# A minibinder against a nicotinamidase-related amidase

The binder covers a patch of helices and neighbouring loops on its target, a nicotinamidase-related amidase from Actinomycetes. This surface mixes aliphatic and aromatic side chains with polar and charged ones. All structures and outcomes here are computational predictions, untested by experiment.

Target sequence: MSTFSDRPNRALVVVDMQVGVVGGAYKIDEVTETIKDVVARARAADVPVVWVQDDDGDHRAGTPGGQLVEGLEPVAGEALVSKRYGDAFAETDLEDVLAARGVGRLVLVGAASEQCIRSTLHSAVIAGYDVDLVKGAHTTSDLSAYGMPEPSVVVGFMDLLAEHGMQWPGRRGRAVAPEDLDL

Starting binder, 67 residues: MFSEEELRGLDDPDFLYPLLFESYKNPELTKQDLLDEAYRFAEVIGDDSYIEMMKSFIEAFDEFRNS

Each round mutates the best design so far, called the reference, and only a variant that ranks higher replaces it.

## Round 1

Problem: Binder L16, in helix 2, rests on target L161. In helix 4, F57 touches target L160, L161 and H164, and A60 also meets H164. What do L16→F, F57→H and A60→R do together?

Solution: They are predicted to weaken binding. The variant cannot be placed reliably, so its contacts are unknown. Polar histidine may suit the target's leucines poorly, but either larger replacement could also contribute.

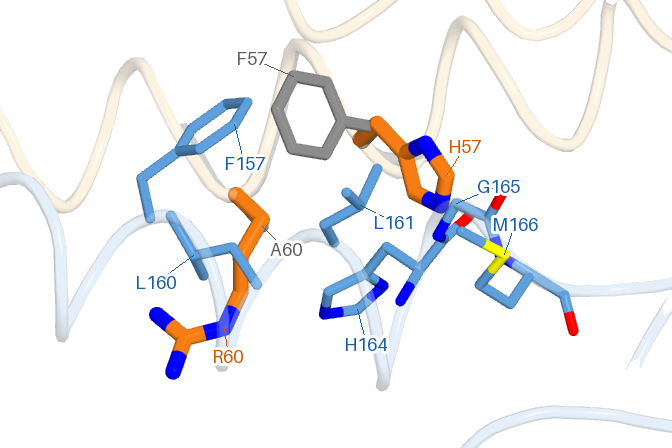
F57→H and A60→R overlaid on the reference pose near target L160, L161 and H164, with old side chains gray, new ones orange and target residues blue. Dashes in these pictures mark polar contacts in a single prediction; the text follows the consensus of the predictions, so the two can differ.

## Round 2

Problem: Binder M53, in helix 4, lies along target loop residues G165, M166 and Q167. How does M53→Q fare?

Solution: It ranks about level, so methionine stays. Glutamine touches target Q167 and hydrogen-bonds to its backbone, perhaps offsetting the packing lost along the loop.

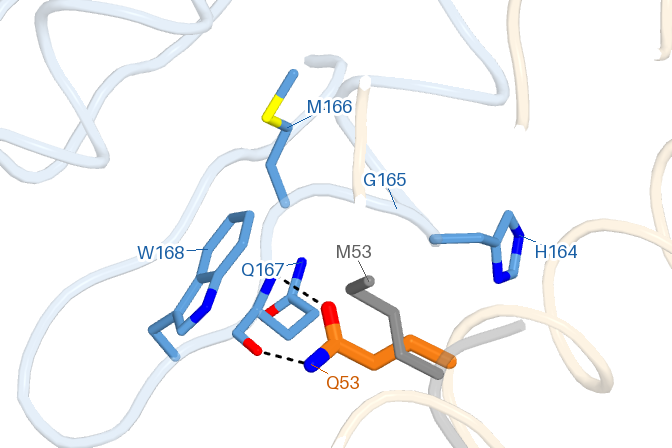
M53→Q beside target G165, M166 and Q167.

## Round 3

Problem: D11, in a binder loop, only grazes target H122. What follows from D11→L?

Solution: Predicted affinity falls. No dependable pose emerges to explain why, though this loop position may prefer a polar side chain.

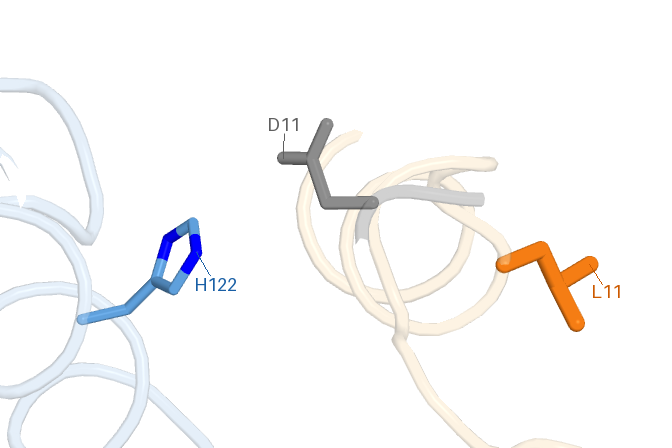
D11→L overlaid on the reference pose near target H122.

## Round 4

Problem: Binder M53 lines target G165 to Q167, S56 hydrogen-bonds to target H164, and A60 rests against that histidine. What happens with M53→E, S56→L and A60→L?

Solution: The variant underperforms in silico, and its placement is uncertain. Leucine cannot make serine's side-chain hydrogen bond, but the added charge or bulk could matter just as much.

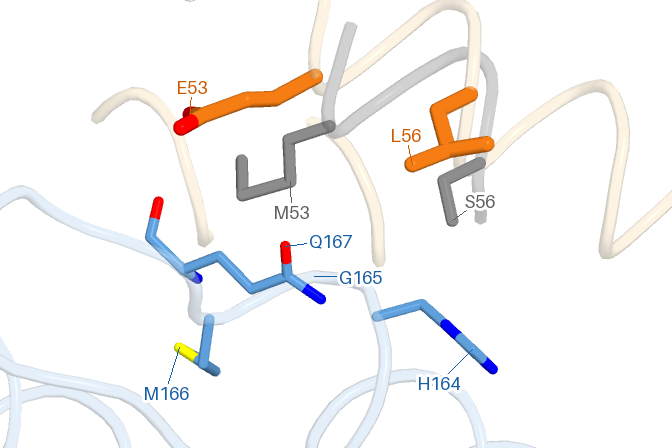
M53→E and S56→L near target H164 through Q167.

## Round 5

Problem: Binder Y17, in helix 2, lies against target E114 and R118. How does Y17→E compare?

Solution: It ranks lower, with no trustworthy pose. Glutamate could in principle pair with R118, but it gives up the ring's broad packing surface and may be repelled by E114.

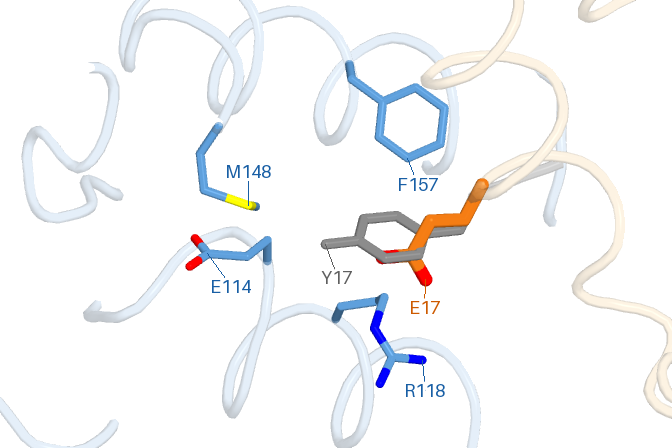
Y17→E with target E114, R118, M148 and F157.

## Round 6

Problem: On binder helix 2, L20 touches target F157, while Y24 covers target P149 and V153. What do L20→S and Y24→W do?

Solution: The modelled interaction gets stronger, and both mutations enter the reference. Serine still touches F157, while tryptophan keeps tyrosine's partners and also reaches F157. The larger ring may cover this nonpolar patch better, with serine leaving it room, although neither mutation is tested alone.

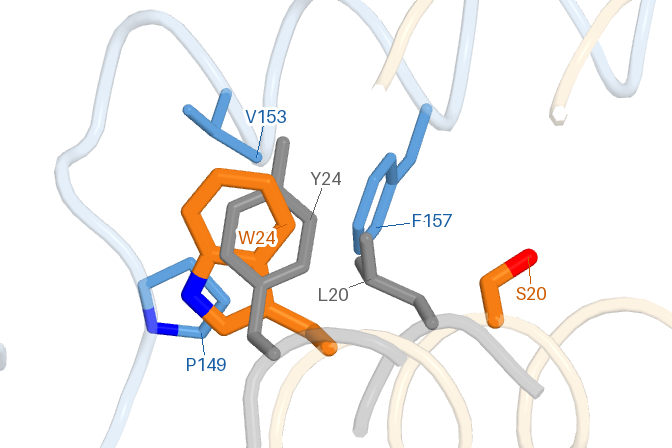
Y24→W and L20→S against target P149, V153 and F157.

## Round 7

Problem: Binder F21, in helix 2, meets target M148, P149 and F157. What is the effect of F21→L?

Solution: Predicted affinity rises, and L21 is carried forward. Leucine touches the same residues, while binder D11 loses its packing against target H122. These contacts do not explain the gain, though a smaller nonpolar side chain may fit more comfortably.

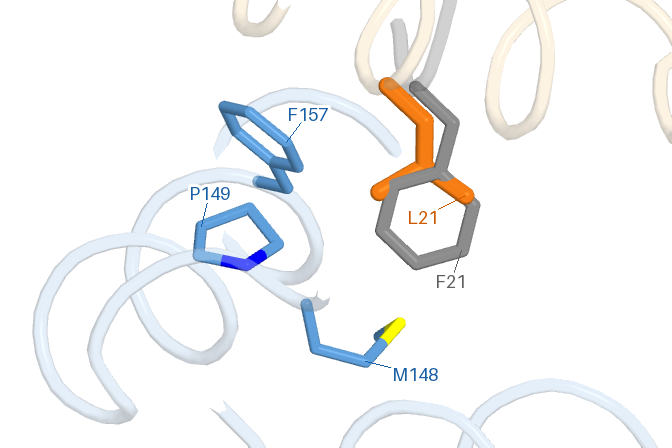
F21→L beside target M148, P149 and F157.

## Round 8

Problem: Binder D11 brushes target H122, loop residue Y50 leans on target W168, and M53 follows target G165 to Q167. How do D11→L, Y50→F and M53→V fare together?

Solution: The variant ranks far lower, and no reliable pose is found. D11→L was already unfavorable alone in an earlier reference. Valine, shorter than methionine and less suited to helices, may add to the cost, as may the loss of tyrosine's hydroxyl.

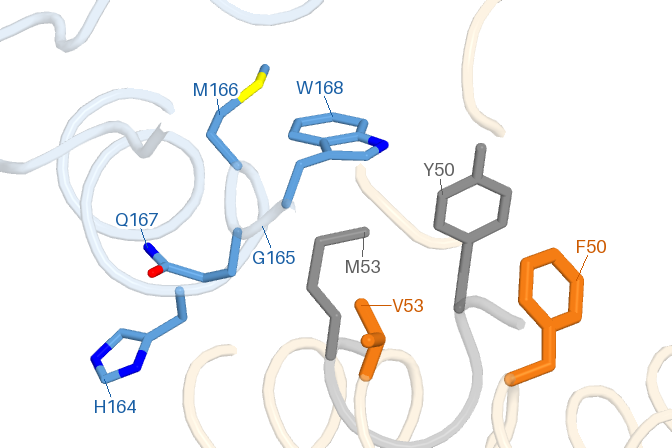
M53→V and Y50→F overlaid on the reference pose near target H164 through W168.

## Round 9

Problem: Binder D12, in helix 2, makes only glancing contact with target H122 and W168. What does D12→A do?

Solution: It is predicted to strengthen binding greatly and joins the reference. Alanine has no consistent target contact, but binder D11 and D14 both gain hydrogen bonds to H122. The benefit is probably indirect: replacing one of several clustered negative charges with a helix-favoring residue may position its neighbours better.

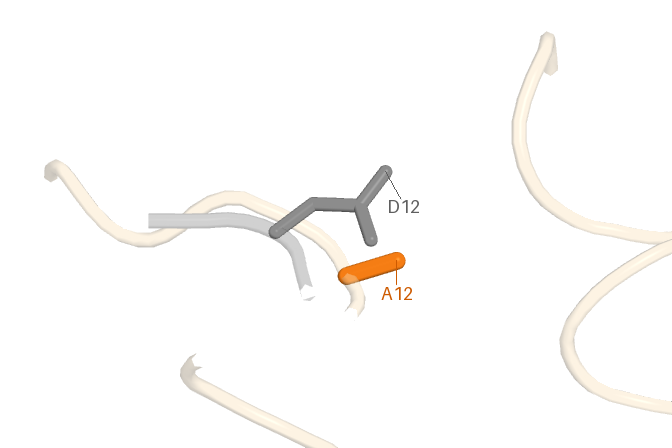
D12→A, with no target residue near enough to be drawn.

## Round 10

Problem: Binder D14, in helix 2, forms a salt bridge with target R118 and a hydrogen bond to target H122. What follows from D14→I?

Solution: The modelled interaction gets weaker, so aspartate stays. Isoleucine rests against H122 but makes neither polar interaction, and nonpolar contact seems a poor substitute here.

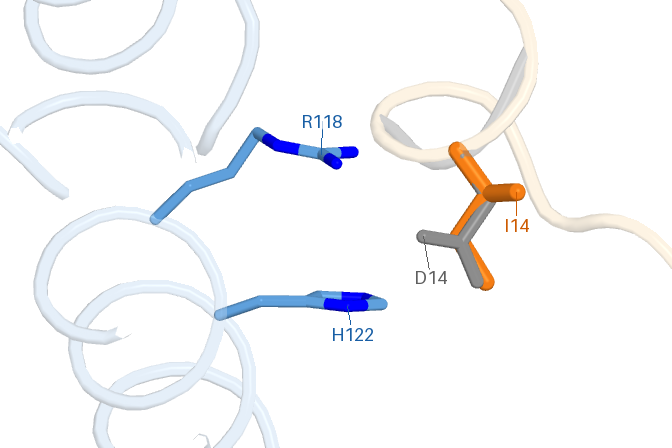
D14→I with target R118 and H122.

## Round 11

Problem: Binder A60 sits against target H164. How does A60→W compare?

Solution: It underperforms in silico. Tryptophan still touches H164, but binder S56 loses its hydrogen bond to that residue. The bulky ring probably disturbs the local fit without reaching any new partner.

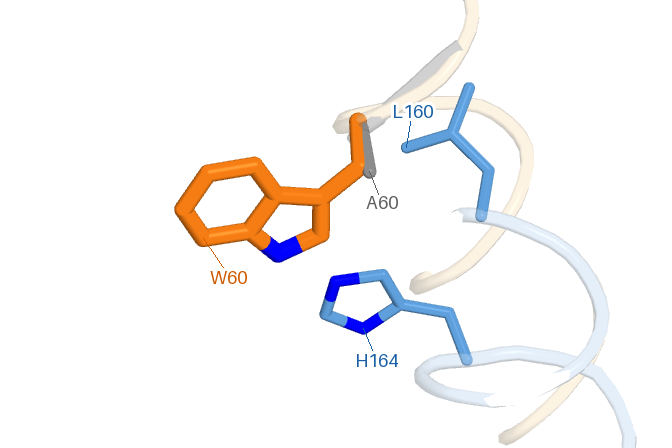
A60→W near target L160 and H164.

## Round 12

Problem: Binder Y50 contacts target W168, S56 hydrogen-bonds to target H164, and F61, in helix 4, meets target F157 and L160. What happens with Y50→Q, S56→N and F61→L?

Solution: This combination outperforms the reference in silico and replaces it. Glutamine keeps the W168 contact and adds a hydrogen bond to the backbone of target Q167. Asparagine only skims H164, while leucine retains phenylalanine's partners. The new bond or leucine's fit may outweigh the lost serine bond, but their contributions cannot be separated.

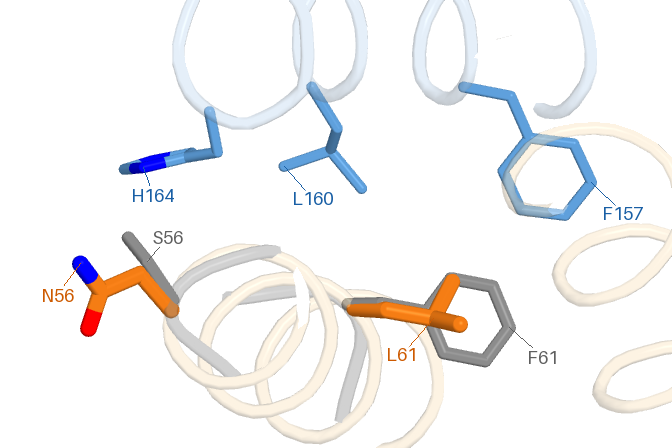
F61→L and S56→N with target F157, L160 and H164.

## Round 13

Problem: Binder D11 now hydrogen-bonds to target H122. What is the effect of D11→T?

Solution: Predicted affinity is essentially unchanged, and D11 stays. Threonine keeps the bond and also packs against H122, while binder D14 loses its packing there. Together with round 3, this suggests that polarity matters more than charge at position 11.

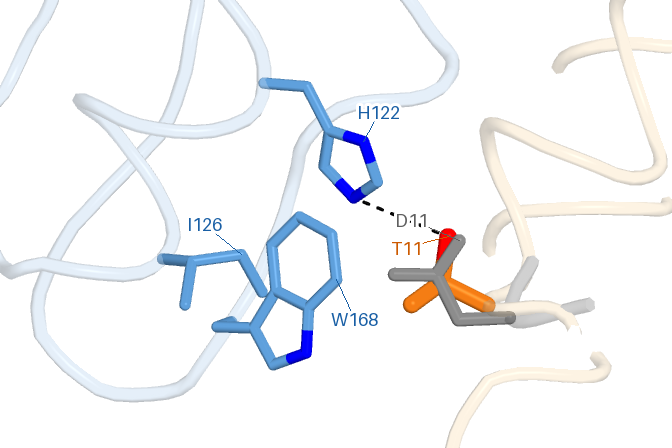
D11→T near target H122, I126 and W168.

## Round 14

Problem: Binder L16 touches target L161, and Y17 now spans target E114, R118, F157 and M158. How do L16→F and Y17→F fare?

Solution: The pair ranks lower. F17 keeps tyrosine's partners, F16 adds target G165, and binder M53 reaches target W168. However, binder D14 loses its salt bridge to R118 and its packing against H122, and Q50 loses its bond to the target backbone. Extra bulk or the missing hydroxyl may shift the binder enough to disrupt these contacts.

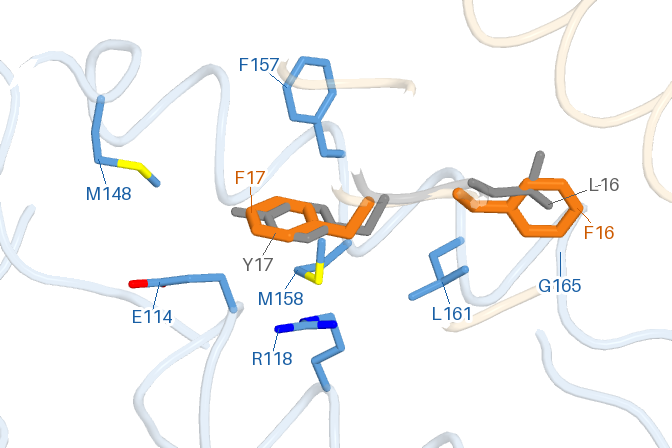
Y17→F and L16→F among target E114, R118, F157, M158, L161 and G165.

## Round 15

Problem: Binder D14 engages target R118 and H122, Y17 covers target E114, R118, F157 and M158, and M53 lines target G165 to Q167. What do D14→A, Y17→V and M53→Y do?

Solution: Predicted affinity falls sharply, and the reference stands. The pose is too uncertain to read. Removing both the carboxylate and the ring at 17 plausibly combines the costs seen in rounds 5 and 10, while the part played by Y53 is unknown.

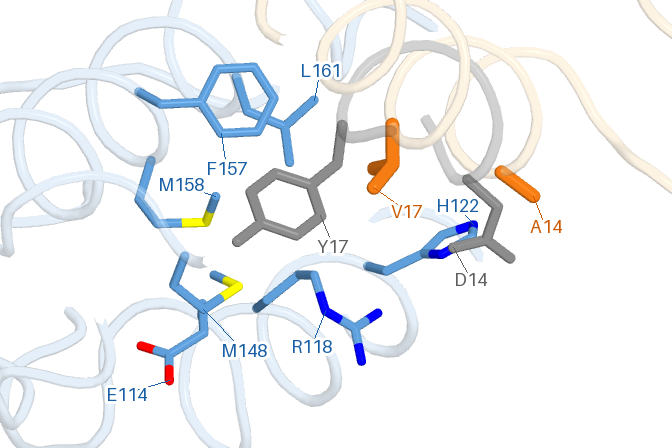
Y17→V and D14→A near target E114, R118, H122 and F157.

## What the target wants

The best design is the reference from round 12: MFSEEELRGLDAPDFLYPLSLESWKNPELTKQDLLDEAYRFAEVIGDDSQIEMMKNFIEALDEFRNS

It carries D12→A, L20→S, F21→L, Y24→W, Y50→Q, S56→N and F61→L, ranks far higher than the start, and has a confidently predicted interface.

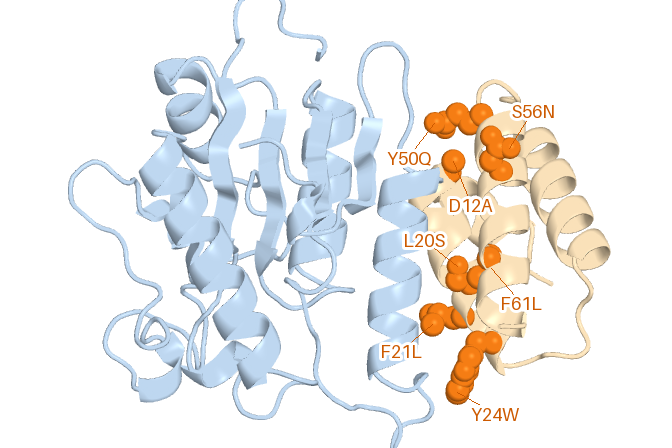
The final complex, with the target pale blue, the binder pale orange and side chains that differ from the start as orange spheres.

The predictions favor nonpolar coverage around target F157. Binder L21 and W24 approach from the side of target P149, with small S20 alongside, while L61 and F64 cover F157 and L160. Binder L16 and F57 extend the packing to target L161. Size needs judging at each site: leucine outranks phenylalanine at 21, whereas tryptophan at 24 is favored in company with S20.

Around target R118 and H122, they favor an acidic residue at binder position 14, a hydrogen-bonding one at 11, tyrosine at 17 and alanine over aspartate at 12, with P13 packing against H122 and W168. Along the target loop from G165 to W168, methionine and glutamine serve about equally at binder position 53, and Q50 supplies a hydrogen bond to the backbone.

The predictions argue against leucine at binder position 11, isoleucine at 14, glutamate at 17 and tryptophan at 60. Added packing appears to be a poor trade when it costs the salt bridge to target R118.